Biochemist: A tyrosine on one of the target's helices lies among the residues this minibinder covers. The target is an alpha/beta hydrolase-fold protein from Priestia koreensis.

Target sequence: MQSDTAMAGSSSGGVISTYAMCRYPSIFTRVAALSNAYWLCQQEIETLLEESDLSDVKRFYFDVGTNEQTATFGSDVYLHSNRSVKELLDRTDVPHRFDIIEDAVHNEIAWRERFPAILRYLYEK

Starting binder: DDDDLDYVAFITIHVKFKPGDSPKEIFKKMAKGLDEIVEEILKFPDNIYELAKDLLKKMPDGDDDKSEDSVNVVIIKRRK

Structure prediction before any mutation:
Amino acid sequence: MQSDTAMAGSSSGGVISTYAMCRYPSIFTRVAALSNAYWLCQQEIETLLEESDLSDVKRFYFDVGTNEQTATFGSDVYLHSNRSVKELLDRTDVPHRFDIIEDAVHNEIAWRERFPAILRYLYEK
Amino acid sequence: DDDDLDYVAFITIHVKFKPGDSPKEIFKKMAKGLDEIVEEILKFPDNIYELAKDLLKKMPDGDDDKSEDSVNVVIIKRRK
């Protein structure tokens, strides 16, 4: 099984990528979850994080922008849901990095622009 | 780092949410979508490029994210 495989996603894809880390940590040992819509299923994803054996995870990056307003939800919902996950992970041994990206908006251009630096983090020694 | 990347695959996961779906139902649908992709990965553990081609063939030909929530993820593999 390939231990250098990474998964990355944004918004709902960030939630799915976080699920993948928890369910298949020996496959996806490196995960980047961007502008995550954890509020969709906050309790479910946090319970999974708490109950999972994440000892195989080498790098978990996740972030949220300060201007994540969407048609449905404002930036505060995104900020609060991601900060809650950060507080949970701080109580674990999972190697993780959480960034709050000032002025970042909820779109693919913003995610593409920061992705090279995120890749460098995922694969740094 | 960038020189060692073997391949970047963009995978679209189709998850059909209904109005009124509970958080638990949303979570189950996301989990199911990913589990199906992992089953394909297990068939081709070191050939992520062929996996991406197979998943594209299986995706609905709807093209329209408005009728379902299409979720994009990237699978990255570093050459050893």

How do they meet?

Structural biologist: All structures and binding effects here are computed, not measured. That tyrosine, Tyr19, faces the binder's first helix, while the binder's third strand pairs with the target's strand at Ala6 and Ala8. Each round makes replacements in the reference, the binder currently leading, which at first is the starting design.

Biochemist: What does Glu50→Asp do?

Structural biologist: Predicted binding is essentially unchanged. This second-strand position makes no lasting contact with the target, whichever acid it holds.

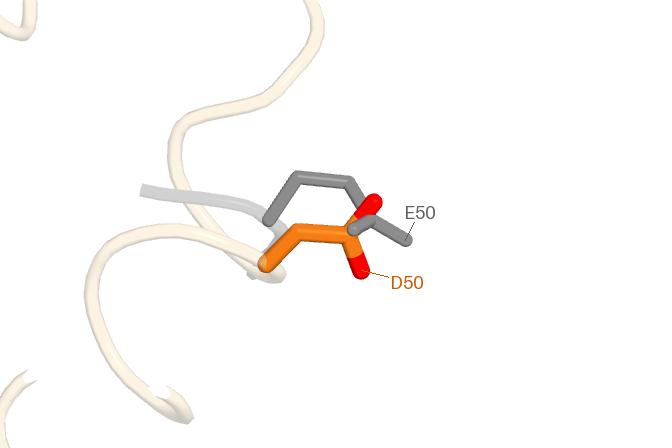
Glu50→Asp, with no target residue near enough to draw; close-ups show old side chains in gray, new ones in orange and target residues in blue. These views use one predicted model apiece and draw its polar contacts as dashes; the text follows the consensus of the predictions, so the two can differ.

Biochemist: And Lys24→His, in the helix?

Structural biologist: It scores level with the reference. Lysine rests against the target's Glu44, whereas histidine has a backbone hydrogen bond to it. A full positive charge seems unnecessary here.

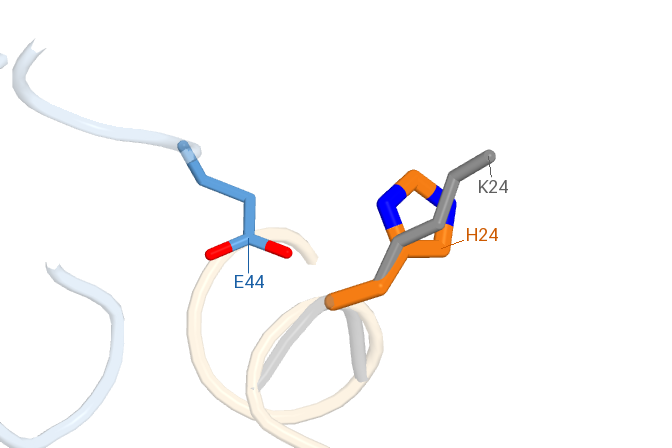
Lys24→His beside the target's Glu44.

Biochemist: What about Asp2→Leu?

Structural biologist: It is expected neither to help nor to hurt. Aspartate has no regular partner, while leucine reaches the target's Leu119 and Arg120. Contacts from a presumably mobile chain end may be worth little.

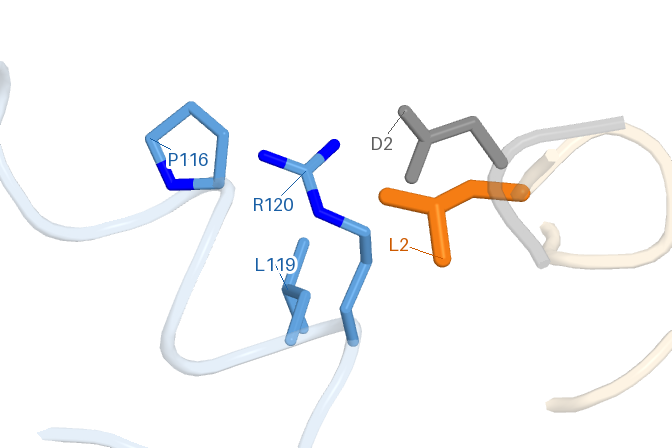
Asp2→Leu with the target's Pro116, Leu119 and Arg120.

Biochemist: How do Leu34→Phe, Leu42→Val and Arg78→Lys fare together?

Structural biologist: There is no predicted gain or loss. Phenylalanine keeps leucine's contacts with the target's Met7, Ile16, Tyr19, Ala20 and Tyr24, and adds Phe28. Position 42 moves from the target's Met1 to Ile27. Lys78 stays against the target's Tyr123 but gives up arginine's hydrogen bond to that backbone, its salt bridge with Asp4 and its closeness to the like-charged Arg30. These effects may offset one another.

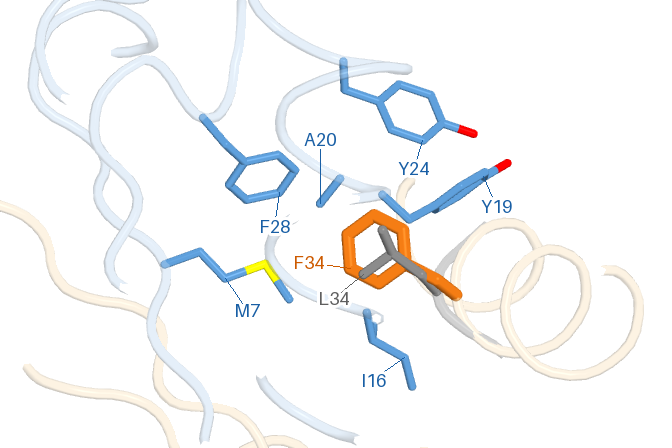
Leu34→Phe among the target's Met7, Ile16, Tyr19, Ala20, Tyr24 and Phe28.

Biochemist: What happens with Ile13→Trp?

Structural biologist: The design ranks alongside the reference. Both side chains lean on the target's Ile16, so the large ring finds no new partner. Elsewhere, the binder's Tyr7 reaches the target's Phe115 and Leu119, and its Ser70 gains a backbone hydrogen bond to Ser12, without evident benefit.

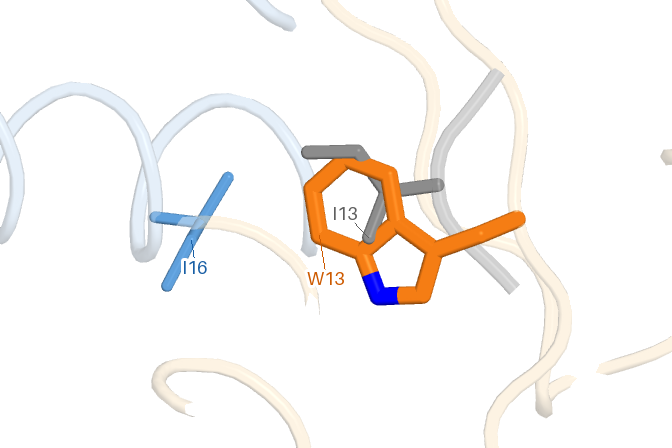
Ile13→Trp next to the target's Ile16.

Biochemist: And adding a hydroxyl, with Phe27→Tyr?

Structural biologist: That is computed to be neutral. The ring still lies against the target's Tyr19, Cys41, Glu44 and Leu48, though no longer Ile45. Retaining the aromatic surface probably preserves most of the fit.

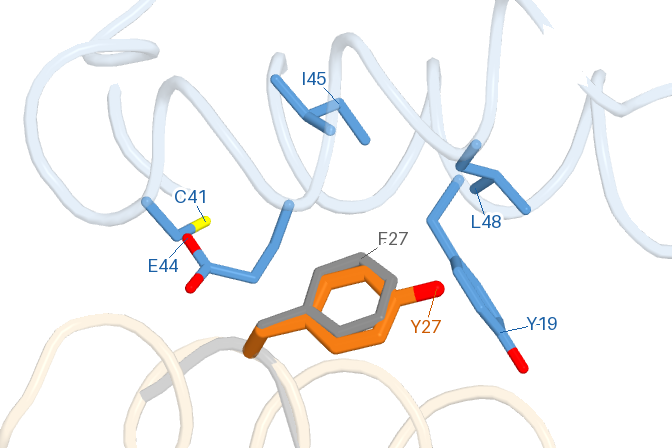
Phe27→Tyr with the target's Tyr19, Cys41, Glu44, Ile45 and Leu48.

Biochemist: What comes of Gly20→Thr, Pro23→Gly and Arg78→Lys?

Structural biologist: Expected binding holds steady. Position 20 stays clear of the target, and glycine only grazes the target's Cys41, where proline sits snugly. Lys78 lacks the salt bridge but pairs with the target's Asp4 backbone and still meets Tyr123, which the binder's Ile76 leaves. Arginine's salt bridge again looks dispensable.

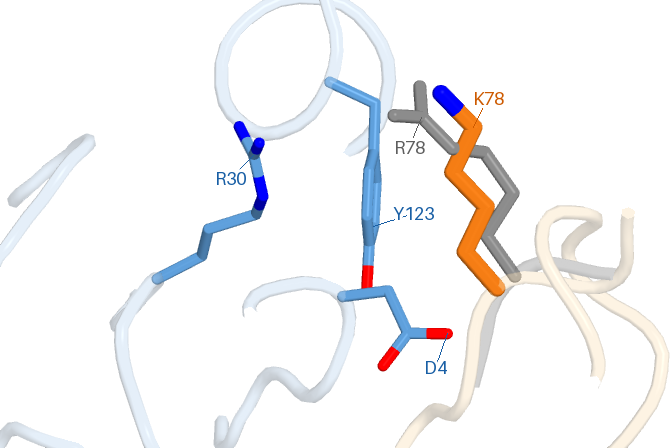
Arg78→Lys near the target's Asp4, Arg30 and Tyr123.

Biochemist: What about Val15→Ile, Pro45→Asp and Ile75→His?

Structural biologist: They bring a predicted loss. Ile15 sits more firmly on the target's Ile16, and Asp45 brushes its Gln2. Position 75, however, trades the target's Met7 for Thr5, while the binder's Val73 loses Gly13 and its Asp35 no longer rests against Tyr19. A polar ring may suit the methionine less well than isoleucine does, but its effect is not isolated.

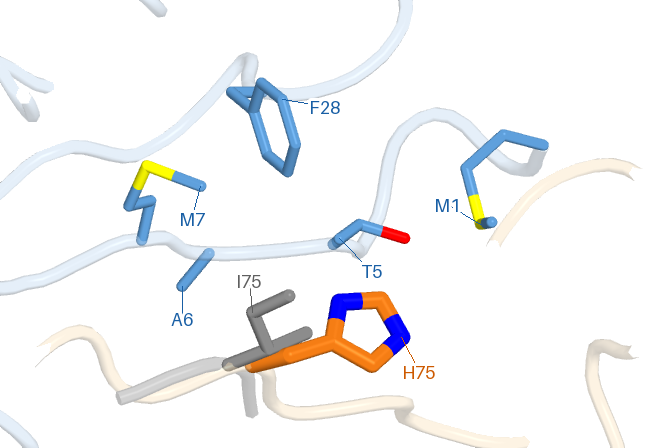
Ile75→His with the target's Met1, Thr5, Ala6, Met7 and Phe28.

Biochemist: And Lys24→Tyr, Leu34→Tyr and Ile41→Tyr?

Structural biologist: That design scores far below the reference, and its placement is too uncertain to read contacts from. In the reference, Lys24 meets the target's Glu44, Ile41 has no partner, and the binder's Leu34 fills a largely nonpolar patch around the target's Ile16 and Tyr19. Since phenylalanine is tolerated there, burying a hydroxyl is one suspect, though either of the other tyrosines could be responsible.

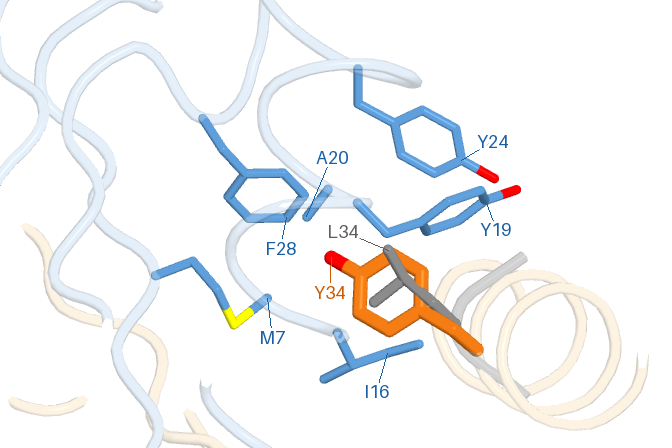
Leu34→Tyr with the target's Met7, Ile16, Tyr19, Ala20, Tyr24 and Phe28.

Biochemist: How about Ile13→Met, Val71→Ser and Ile75→Asn?

Structural biologist: The combination is computed to be unfavorable. Met13 keeps the target's Ile16, but Ser71 loses valine's hold on Ser12 and Ile16, and Asn75 only skims Met7. The binder shifts, and its Val74 loses the backbone hydrogen bond to the target's Ala8. Nonpolar side chains may hold this strand in position for pairing, although the blame cannot be divided.

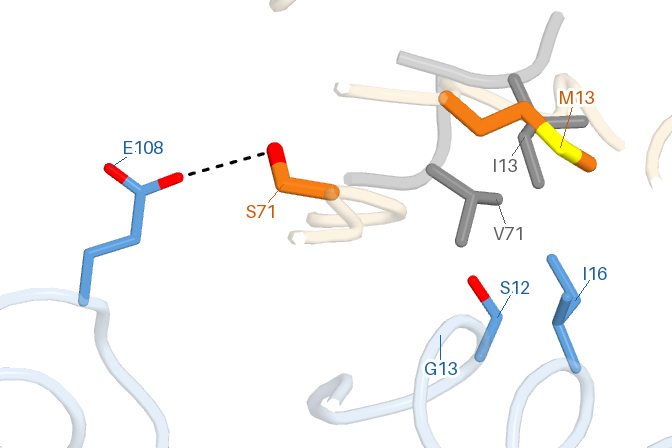
Val71→Ser and Ile13→Met with the target's Ser12, Gly13, Ile16 and Glu108.

Biochemist: What do Asp1→Tyr, Leu42→His and Val71→Ile do?

Structural biologist: They leave the prediction about where it is. Ile71 preserves valine's contacts with the target's Ser12 and Ile16, as suits another branched, nonpolar residue. Tyr1 loses a faint contact with the target's Arg120, and His42 leaves Met1 to brush Ile27, suggesting that neither position carries much.

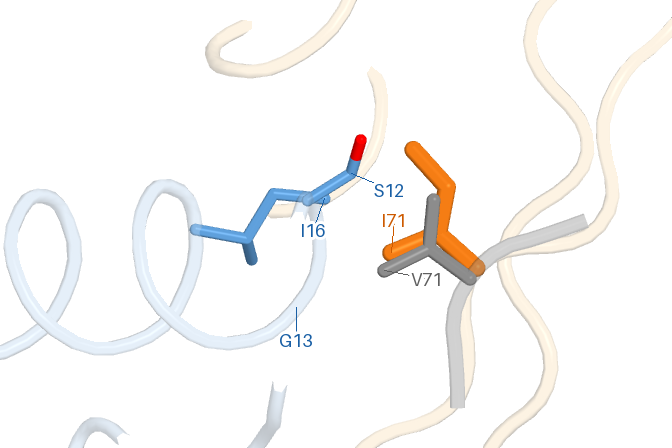
Val71→Ile against the target's Ser12, Gly13 and Ile16.

Biochemist: And removing a charge, with Asp2→Asn?

Structural biologist: No real change is predicted. Neither the acid nor the amide settles against the target.

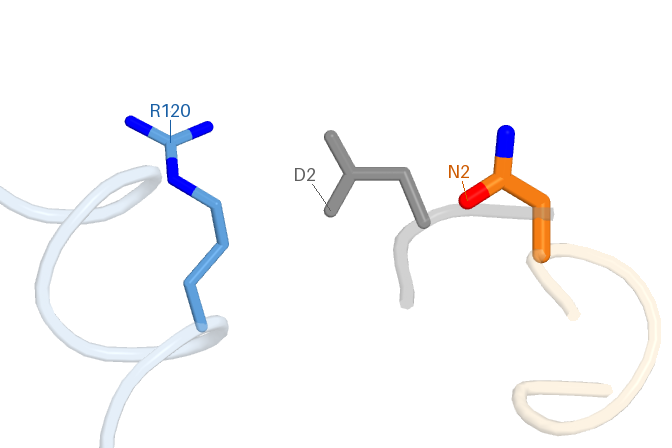
Asp2→Asn near the target's Arg120.

Biochemist: What about Leu51→Pro, in the second strand?

Structural biologist: It is expected to help, and this design becomes the reference. Neither residue has a persistent target contact, so the effect appears indirect. The binder's Met59 now meets the target's Arg112, and its Val74 rests against Ala8, while its Arg78 eases away from both Asp4 and the like-charged Arg30. Proline restricts the backbone and might reposition the following loop, but the contacts do not establish that.

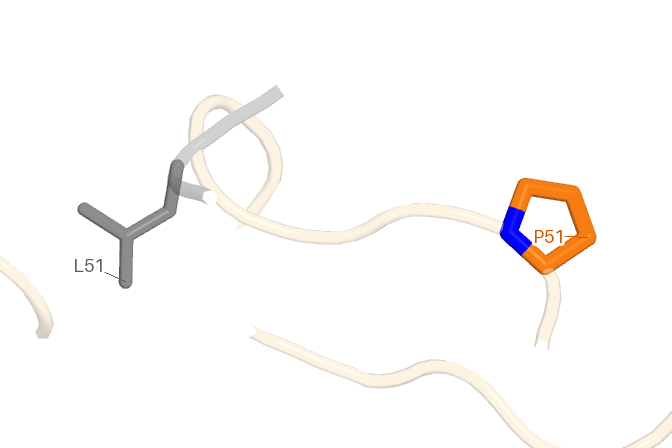
Leu51→Pro, with no target residue near enough to draw.

Biochemist: With Pro51 in place, what of Phe27→Gln, Ala31→Asp and Leu34→Phe?

Structural biologist: The predicted loss is large, and no reliable binding arrangement emerges. In the reference, all three positions lie against the target's Tyr19. Phe34 is tolerated in an earlier combination, so suspicion falls on removing the ring at 27, putting a charge at 31, or both. Either could spoil the nonpolar fit around that tyrosine.

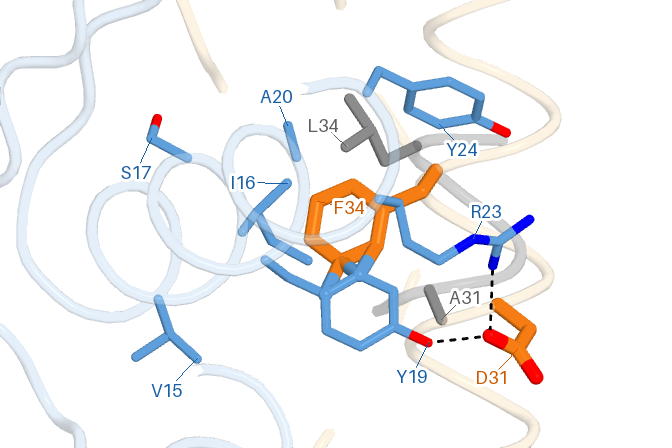
Leu34→Phe and Ala31→Asp with target residues including Ile16, Tyr19, Arg23 and Tyr24.

Biochemist: And Asp2→Glu?

Structural biologist: It ranks even with the reference. The longer acid finds no dependable partner either, and this position seems indifferent to the side chains tried.

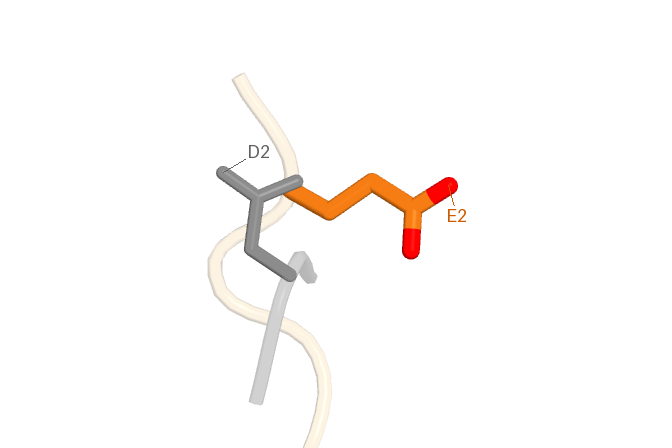
Asp2→Glu, with no target residue near enough to draw.

Biochemist: What does Asp6→Tyr do?

Structural biologist: Its computed effect is negligible. Aspartate makes no regular contact, whereas tyrosine lies against the target's Leu119 and Tyr123. Those are suitable partners for a ring, and the contacts do not explain why no benefit follows.

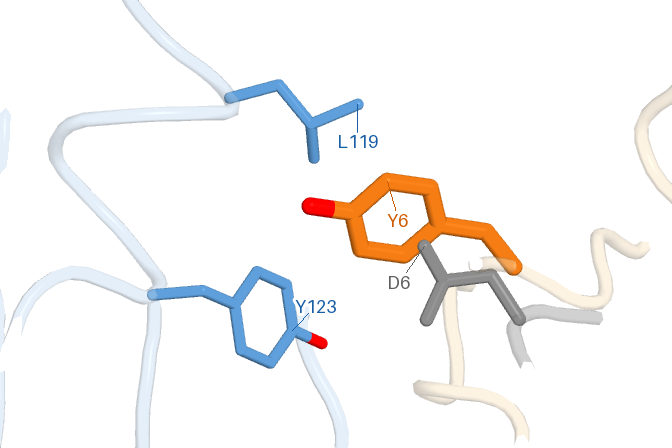
Asp6→Tyr beside the target's Leu119 and Tyr123.

Biochemist: How does Leu55→Trp fare?

Structural biologist: It scores on a par with the reference. In this loop, leucine touches the target's Phe115, and tryptophan extends to Leu119 as well. The binder's Ile76 also gains contact with the target's Ala6. There seems to be room for bulk but little reward for it.

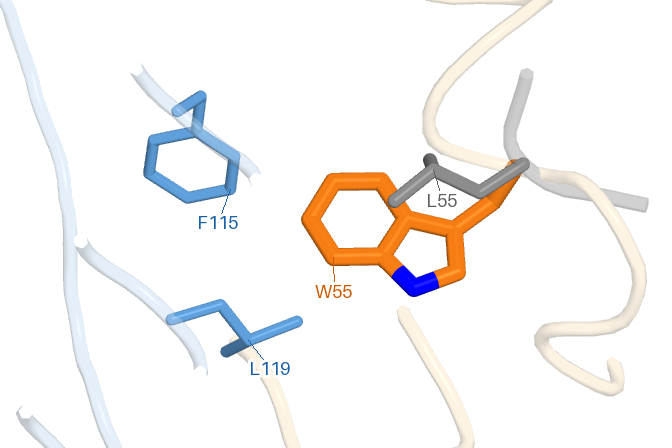
Leu55→Trp with the target's Phe115 and Leu119.

Biochemist: And Asp6→Tyr with Lys24→Ser and Leu56→Pro?

Structural biologist: Together they give a predicted gain, and all three carry into the new reference. Tyr6 has no lasting target contact here. Ser24 exchanges lysine's contact with the target's Glu44 for a backbone hydrogen bond, and position 56 moves from the target's Pro116 to Leu119. The binder's Leu55 gains the target's Tyr123, and its Met59 gains Ser10 and Trp111. Tyr6 alone is neutral, as is His24 with a similar bond, so proline reshaping the loop is plausible but unproven.

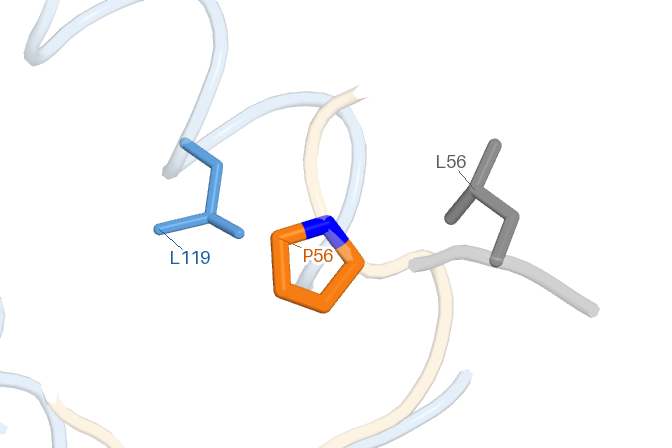
Leu56→Pro next to the target's Leu119.

Biochemist: Which design leads overall?

Structural biologist: That one, carrying Asp6→Tyr, Lys24→Ser, Leu51→Pro and Leu56→Pro. It ranks far higher than the start in predicted binding, and its interface is modelled with confidence.

Final binder: DDDDLYYVAFITIHVKFKPGDSPSEIFKKMAKGLDEIVEEILKFPDNIYEPAKDLPKKMPDGDDDKSEDSVNVVIIKRRK

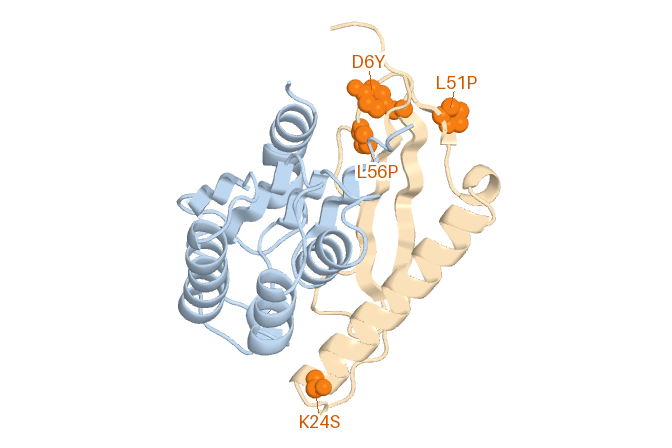
The final complex, with the target pale blue, the binder pale orange and side chains that differ from the start as orange spheres.

Biochemist: So what does this target want from a binder?

Structural biologist: The predictions favor a largely nonpolar helix face around the target's Ile16 and Tyr19. On the binder, that means an aromatic ring at 27, a small alanine at 31, leucine or phenylalanine at 34, and Met30 and Val38 alongside. Asp35 supplies hydrogen bonds to the target's Tyr19 and Tyr24, though it is never varied, nor are 30 and 38.

They also favor a strand whose Val74 and Ile76 pair with the target's Ala8 and Ala6 backbone, with valine or isoleucine at 71 toward the target's Ile16, and isoleucine at 75 toward its Met7.

Both gains come with a new proline, at 51 or 56, and with added contacts for the binder's Met59. In the final model it lies against the target's Trp111 and Phe115, while the binder's Leu55 and Pro56 cover Leu119.

The predictions argue against polar replacements at 71 and 75, glutamine at 27 with aspartate at 31, and tyrosines together at 24, 34 and 41, though each warning rests on combined replacements. Extra contacts from the chain's start, or extra bulk at 13 or 55, bring no expected benefit alone.